The starting design was a nanobody (VHH) of 119 residues, modelled against a DUF4926 domain-containing protein from a Chloroflexia bacterium.

Target sequence: MHEYDIVEVTSDHPELAPGLTSGTRGVIVDLPANSSVAAVEFALSGDIDVFLLDVGQLRPVNASNRQGFDISQD

Starting nanobody: EVQLVESGGGLVQPGGSLRLSCAASGFTFGDYWMSWVRQAPGKGLEWVSYIYDDGSRTNYADSVKGRFTISRDNSKNTLYLQMNSLRAEDTASYYCARIPSVSPPERVWGQGTLVTVSS

The predicted pose of the binder on its target:
Amino acid sequence: MHEYDIVEVTSDHPELAPGLTSGTRGVIVDLPANSSVAAVEFALSGDIDVFLLDVGQLRPVNASNRQGFDISQD
Amino acid sequence: EVQLVESGGGLVQPGGSLRLSCAASGFTFGDYWMSWVRQAPGKGLEWVSYIYDDGSRTNYADSVKGRFTISRDNSKNTLYLQMNSLRAEDTASYYCARIPSVSPPERVWGQGTLVTVSS
Repeated sequence: MHEYDIVEVTSDHPELAPGLTSGTRGVIVDLPANSSVAAVEFALSGDIDVFLLDVGQLRPVNASNRQGFDISQD
Repeated sequence: EVQLVESGGGLVQPGGSLRLSCAASGFTFGDYWMSWVRQAPGKGLEWVSYIYDDGSRTNYADSVKGRFTISRDNSKNTLYLQMNSLRAEDTASYYCARIPSVSPPERVWGQGTLVTVSS
């Protein structure tokens, strides 16, 4: 897991924002060394904000899944 | 009583500069990562910048990178935002905030200070 990776949350976090539910994707903007938290940017309901989340609550979504230059799905 | 009070907003021409300040009280300021967020008229909130609790690292949204500088003085419990090369799209209310987290999720924001960039 690295800075600027696309990640998704693995649980709901309604205490932070109503739209921050399991599977919501965000971008890591800061991953401090020797810390269990990451700063993650989310676009939620017209807001673009940064939240501190435990890295254990995040799952990487490899950006190459969407950067293969082919947007077809089946 | 946790309080954040922003100041320094105003009317400025494109290409101009402003320096925003945020006075913090009622909590241990040096223990928290701090941020500036903004809200343009009729739009949602947008994070602008944040700074580590000890000031050792900063980060910026792409839209302001290279133009804005966040800083803090923990001895004065004050957060700053130097805004240079201002553009019309920077027009917004600017809020000083602690970065929200899962524990505790309490949102702490100031009242905001309005920045209008207009020719």

Nothing was measured in the lab: the structures were predictions, and each outcome was judged from the computed interface. Numbering is sequential along each chain and follows no antibody scheme.

The nanobody sat against the target's strands. Its framework residues Leu45 and Trp47 made backbone hydrogen bonds with target Ile48. CDR2 gathered around target Asp30, while Trp33 in CDR1 lay against target Pro32 and Leu52. CDR3 ran across target Phe51 and Leu52 to the loop bearing His13, Glu15 and Leu16.

Each trial was built on the incumbent, the best design up to that point.

## Trial 1: Pro105Leu

Pro105 in CDR3 rested against target Glu15. With leucine there, the modelled interface deteriorated sharply. The nanobody could no longer be placed reliably, perhaps because proline's rigid ring had helped shape the loop.

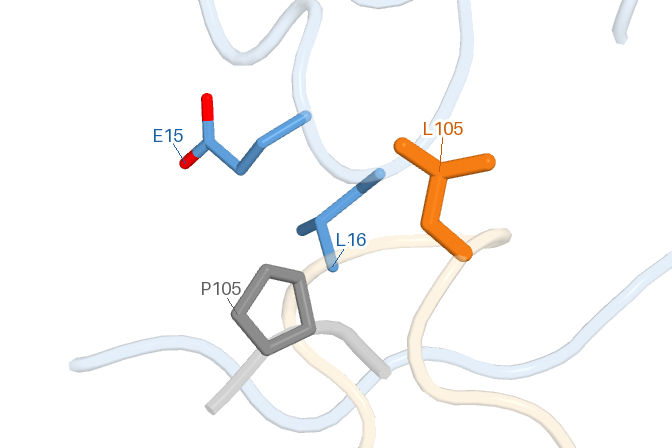
Pro105Leu overlaid on the earlier pose near target Glu15 and Leu16, with the old side chain gray, the new one orange and target residues blue. These views use one predicted model apiece and draw its polar contacts as dashes; some don't hold up in repeat predictions, and the text doesn't count them.

## Trial 2: Tyr52Ser/Arg107Asn

Tyr52 in CDR2 hydrogen-bonded to target Asp30 and lay against it and Pro32; Arg107 in CDR3 bonded to the backbone of target Leu16. The pair brought a large predicted loss. No dependable pose emerged, and either shorter side chain might have fallen short of its partner.

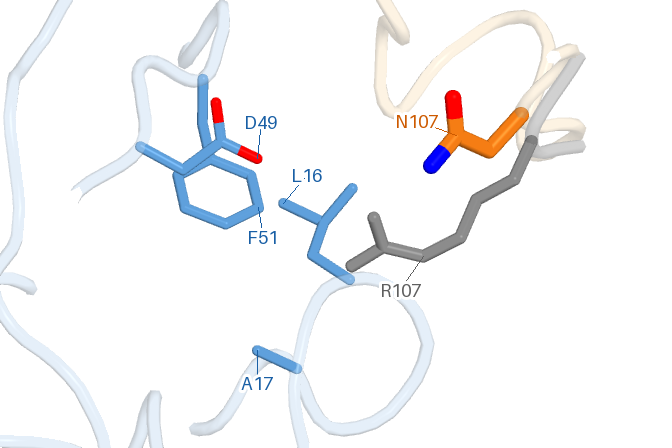
Arg107Asn overlaid on the earlier pose, with target Leu16, Asp49 and Phe51.

## Trial 3: Tyr52Ser

Here Tyr52 alone was changed, at its contact with target Asp30 and Pro32. Predicted affinity was far lower, and the placement uncertain. Serine keeps a hydroxyl, but probably lacked the reach and packing surface of the ring.

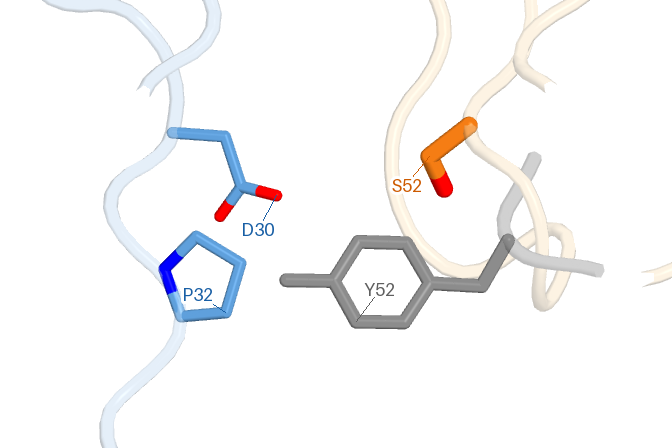
Tyr52Ser beside target Asp30 and Pro32.

## Trial 4: Ile99Val/Val102Met

In CDR3, Ile99 touched target Phe51 and Leu52, and Val102 touched target His13 and Leu16. The modelled interface improved, and this design became the incumbent. Val99 kept both contacts, while Met102 touched only Leu16. These contacts did not explain the gain, and neither mutation was tested alone.

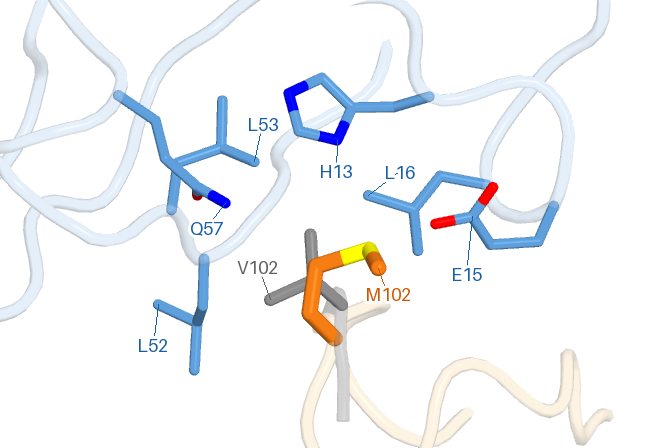
Val102Met among target His13, Leu16 and Leu53.

## Trial 5: Tyr50Glu/Asn59Tyr

In CDR2, Tyr50 hydrogen-bonded to target Asp30 and leaned on target Val50; Asn59 bonded to the backbone of target Val29. The modelled interaction became much weaker, with no credible pose. Glutamate may have repelled Asp30, or the bulky Tyr59 may have displaced the backbone bond.

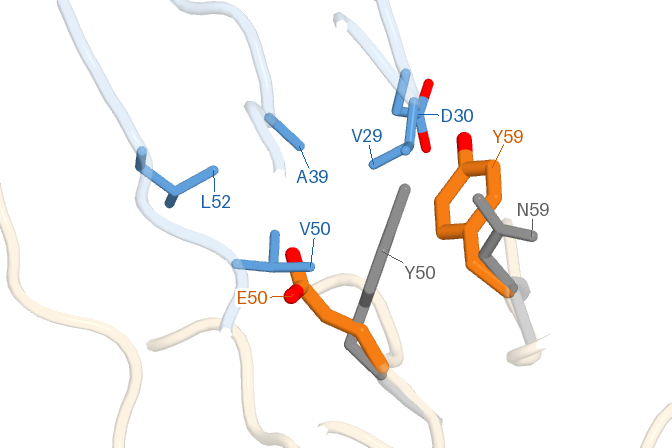
Tyr50Glu/Asn59Tyr overlaid on the earlier pose, with target Val29, Asp30 and Val50.

## Trial 6: Tyr52Ser/Met102Val

Tyr52 still met target Asp30 and Pro32, and Met102 lay on target Leu16. A large predicted loss followed, leaving the pose unresolved. Tyr52Ser had already done as much alone, so little could be learned about restoring valine.

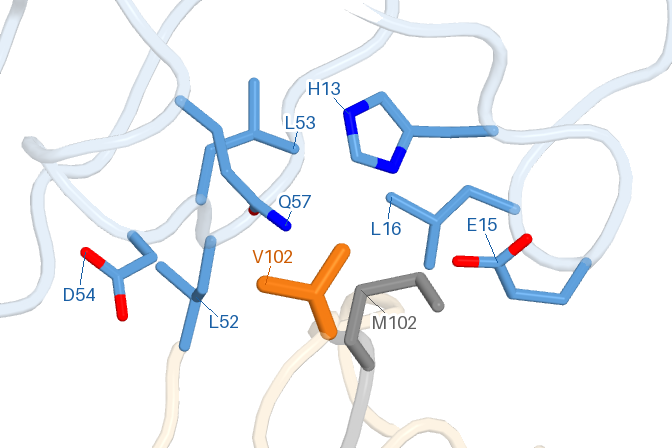
Met102Val near target His13, Leu16 and Leu53.

## Trial 7: Arg57Lys/Ser101Ala

Arg57 in CDR2 formed salt bridges with target Glu3 and Asp30, and Ser101 in CDR3 touched target Leu52. Predicted affinity fell steeply. No trustworthy pose remained to show why, although both changes were conservative: lysine kept the charge and alanine the small size.

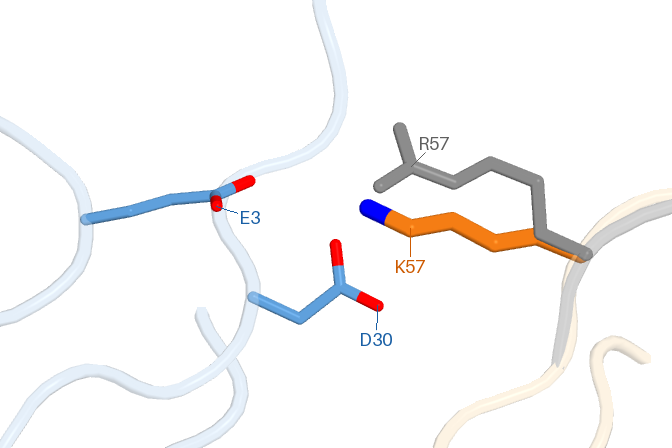
Arg57Lys overlaid on the earlier pose, with target Glu3 and Asp30.

## Trial 8: Trp33Ser/Tyr52Asp

Trp33 covered target Pro32 and Leu52, while Tyr52 met target Asp30 and Pro32. The modelled interface deteriorated severely and the placement became unreliable. Removing two rings probably stripped away packing, and the new aspartate may also have repelled Asp30.

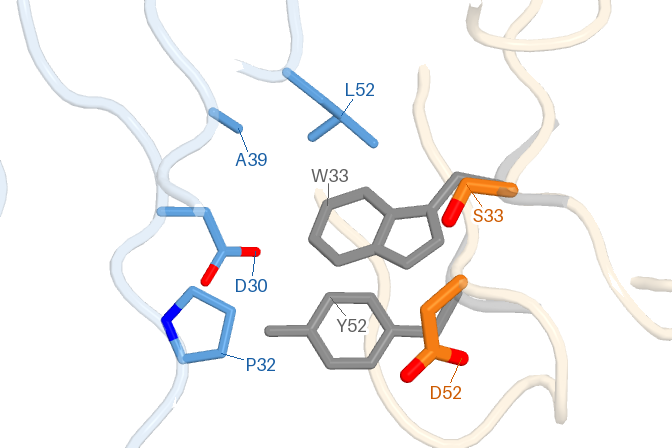
Trp33Ser/Tyr52Asp overlaid on the earlier pose, with target Asp30, Pro32 and Leu52.

## Trial 9: Pro100Gln

Pro100 in CDR3 lay against target Phe51 and made a backbone hydrogen bond with target Leu52. Glutamine produced a large predicted loss. The pose was too uncertain to interpret, though this version of the loop may have relied on proline's stiffness.

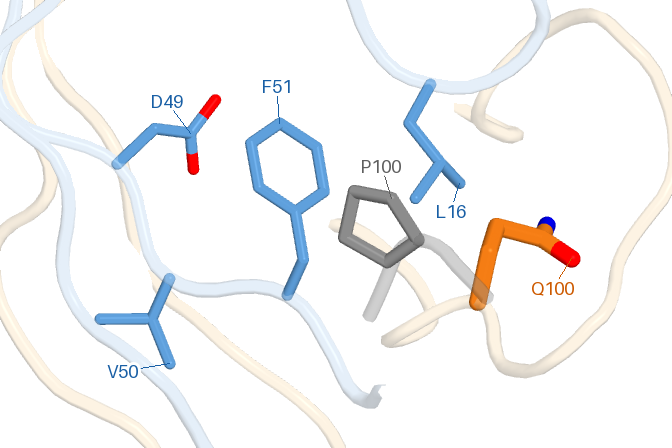
Pro100Gln near target Leu16 and Phe51.

## Trial 10: Tyr52Ser/Asn59Asp

Tyr52 hydrogen-bonded to target Asp30, and Asn59 to the backbone of target Val29. The modelled interaction was far weaker, without a settled pose. Aspartate lacks asparagine's hydrogen-bond donor, but Tyr52Ser could have accounted for the whole effect.

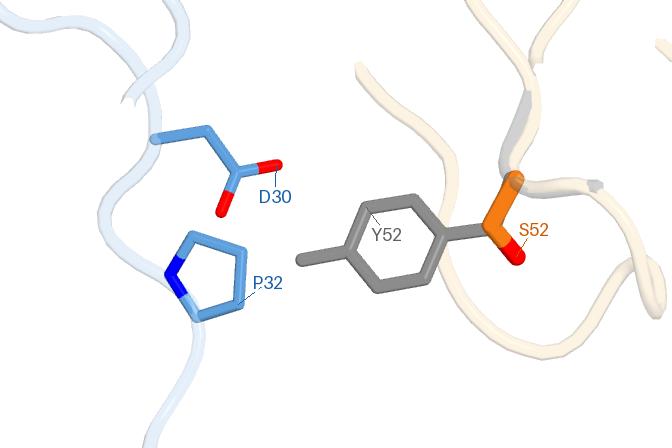
Tyr52Ser overlaid on the earlier pose, with target Asp30 and Pro32.

## Trial 11: Tyr52Leu/Pro105Phe

Tyr52 contacted target Asp30 and Pro32, and Pro105 contacted target Glu15. Predicted affinity dropped a long way. No convincing pose was found; the lost hydroxyl, the lost proline ring or both may have been responsible.

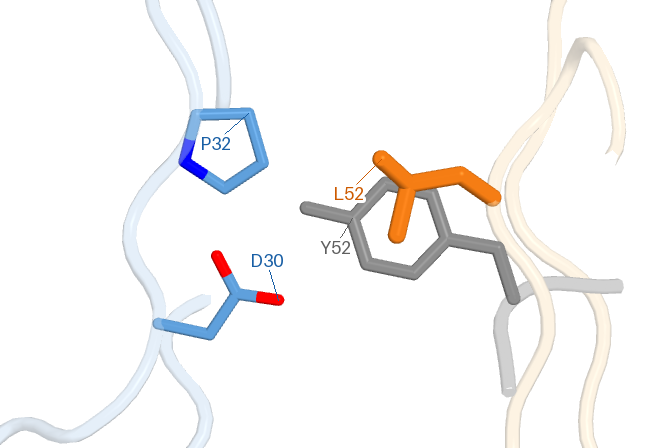
Tyr52Leu near target Asp30 and Pro32.

## Trial 12: Tyr52Leu

Leucine alone replaced Tyr52 at target Asp30 and Pro32. Again the predicted loss was large and the placement doubtful. Serine had offered a hydroxyl without bulk, and leucine bulk without a hydroxyl, suggesting that the site needed both.

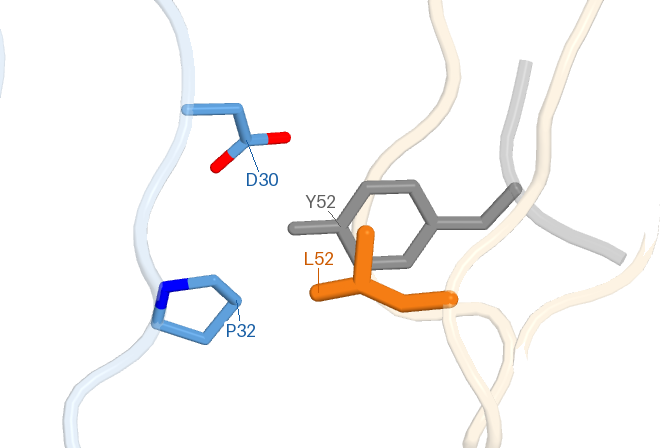
Tyr52Leu on its own, beside target Asp30 and Pro32.

## Trial 13: Arg57His/Pro104Ser

Arg57 paired with target Glu3 and Asp30, whereas Pro104 in CDR3 had no persistent target contact. The modelled interaction got stronger, making this the incumbent. Neither new residue touched the target steadily, but Met102 gained contact with target His13 and a backbone hydrogen bond with target Leu52. Serine may have let CDR3 settle closer, though the two mutations were not separated.

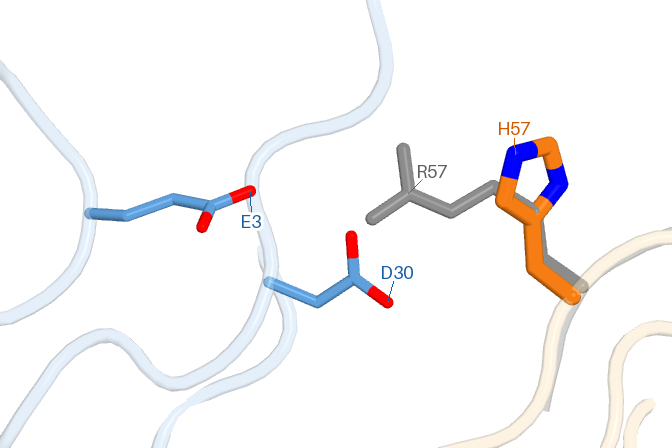
Arg57His near target Glu3 and Asp30.

## Trial 14: Pro100Gln

In the new incumbent, Pro100 still lay on target Phe51 and bonded to the backbone of target Leu52. This time glutamine gave a predicted gain and was carried forward. Gln100 kept both contacts and added a hydrogen bond to the backbone of target Leu16, while the nanobody's Arg107 lost a salt bridge with target Asp49. Only Arg57His/Pro104Ser distinguished this design from that of trial 9, so that pair apparently let the loop accommodate glutamine.

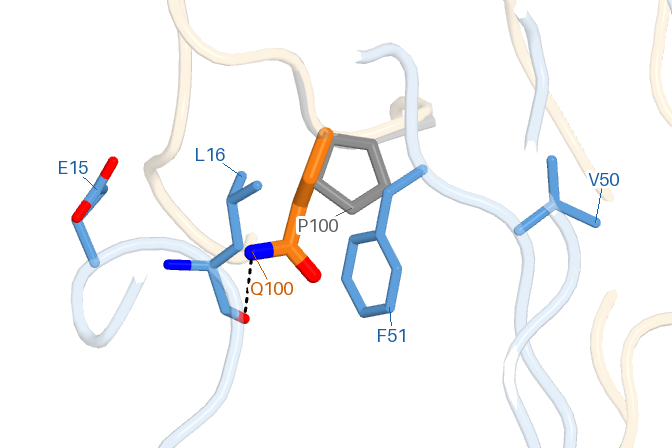
Pro100Gln among target Glu15, Leu16 and Phe51.

## Trial 15: Gln100Ser/Pro105His

Gln100 linked target Leu16, Phe51 and Leu52, and Pro105 touched target Glu15. The modelled interface deteriorated greatly, with no reliable pose. Serine was probably too short to reach Leu16, and losing Pro105 had been costly before.

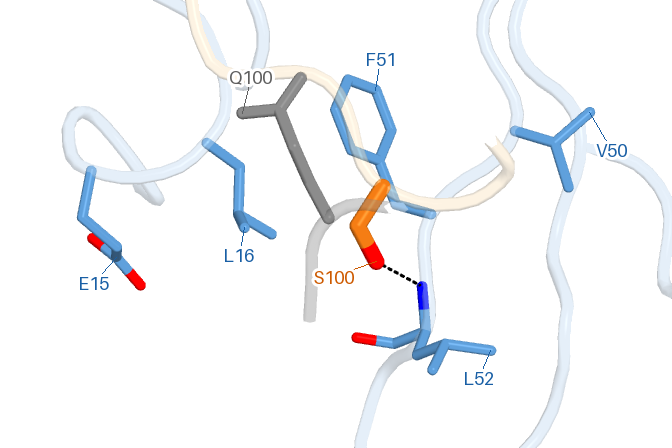
Gln100Ser near target Leu16, Phe51 and Leu52.

## Trial 16: Tyr50Gln/Ser101Trp

Tyr50 met target Asp30 and Val50, and Ser101 touched target Leu52. Predicted affinity was much lower, and the complex ill defined. Glutamine gave up the ring's packing, while tryptophan may have crowded the neighbouring backbone bonds.

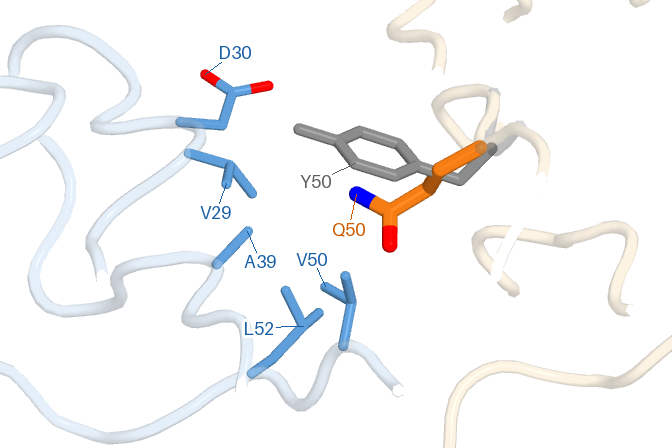
Tyr50Gln overlaid on the earlier pose, with target Asp30 and Val50.

## Trial 17: Gln100Ser/Ser101Ile

Gln100 bonded to the backbones of target Leu16 and Leu52, and Ser101 lay against that same Leu52. Changing both caused a large predicted loss and left the pose in doubt. The missing glutamine amide or the branched isoleucine could each have unsettled this stretch.

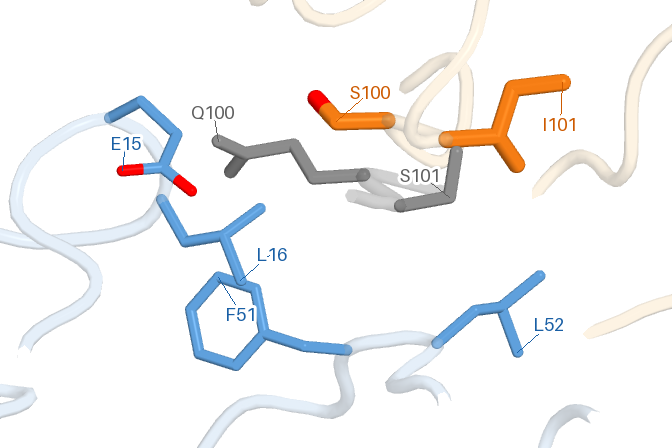
Gln100Ser/Ser101Ile overlaid on the earlier pose, with target Leu16, Phe51 and Leu52.

## Trial 18: Ser101Phe/Met102His

Ser101 touched target Leu52. Met102 by now lay against target His13, Leu53, Asp54 and Gln57, and kept its backbone bond to Leu52. The modelled interaction weakened drastically, and no clear placement survived. Two rigid rings may have fitted poorly where a small residue and a flexible one had sat.

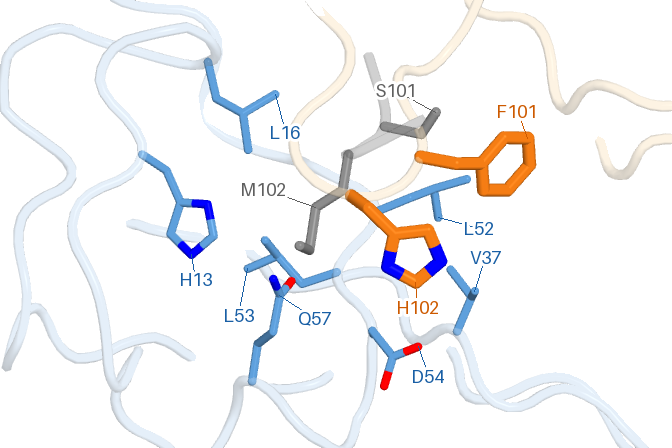
Ser101Phe/Met102His among target His13, Leu52, Leu53 and Gln57.

## Trial 19: Tyr50His/Val99Leu

Tyr50 contacted target Asp30 and Val50, and Val99 touched target Leu52. The result was a large predicted loss. His50 kept the hydrogen bond to Asp30 but no longer reached target Val50, which Leu99 now touched along with Leu52. The nanobody's Trp47 lost its bond to target Glu41 and its packing on Glu41 and Ile48, suggesting that the changes had shifted the framework contact.

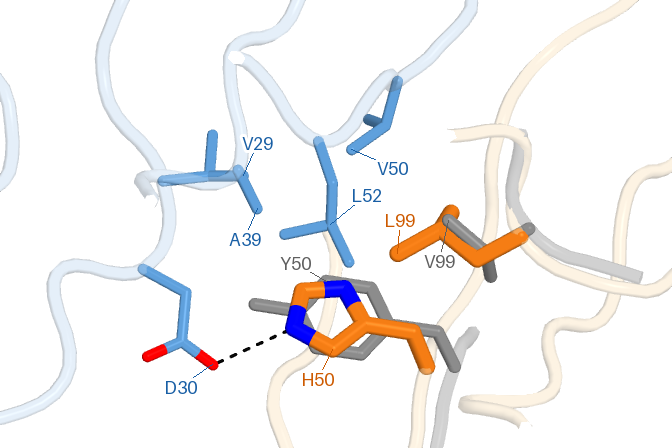
Tyr50His/Val99Leu with target Asp30, Val50 and Leu52.

## What the target wants

The best design came from trial 14 and carried Arg57His/Ile99Val/Pro100Gln/Val102Met/Pro104Ser. Its modelled interface was confidently placed and far better than the starting one.

Final nanobody: EVQLVESGGGLVQPGGSLRLSCAASGFTFGDYWMSWVRQAPGKGLEWVSYIYDDGSHTNYADSVKGRFTISRDNSKNTLYLQMNSLRAEDTASYYCARVQSMSSPERVWGQGTLVTVSS

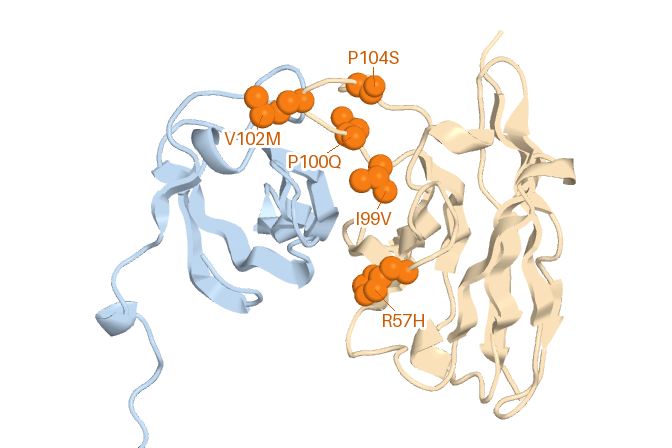
The whole final complex, with the target pale blue, the nanobody pale orange and the mutated side chains as orange spheres.

Around target Asp30, the predictions favored aromatic hydrogen-bond donors: Tyr52, the best supported by single mutations, and Tyr50. His57 also bonded to Asp30 in the final model, so arginine's salt bridges were dispensable. Asn59 held the backbone of target Val29, and Trp33 covered target Pro32 and Leu52, though both were changed only in pairs. Framework Leu45 and Trp47, never mutated, anchored the strand around target Ile48.

In CDR3, the predictions favored a compact hydrophobic Val99, a small polar Ser101 and a flexible Met102 along target Leu52 and Leu53, all on evidence from paired mutations. Pro105 was best kept against target Glu15. Gln100, with an amide able to reach the backbone of target Leu16, helped only once His57 and Ser104 were present.

The predictions disfavored removing either CDR2 tyrosine or replacing Pro105. Designs with acids near target Asp30, serine at nanobody position 100 or bulk at 101 also fared poorly, although each carried a second mutation that could share the blame.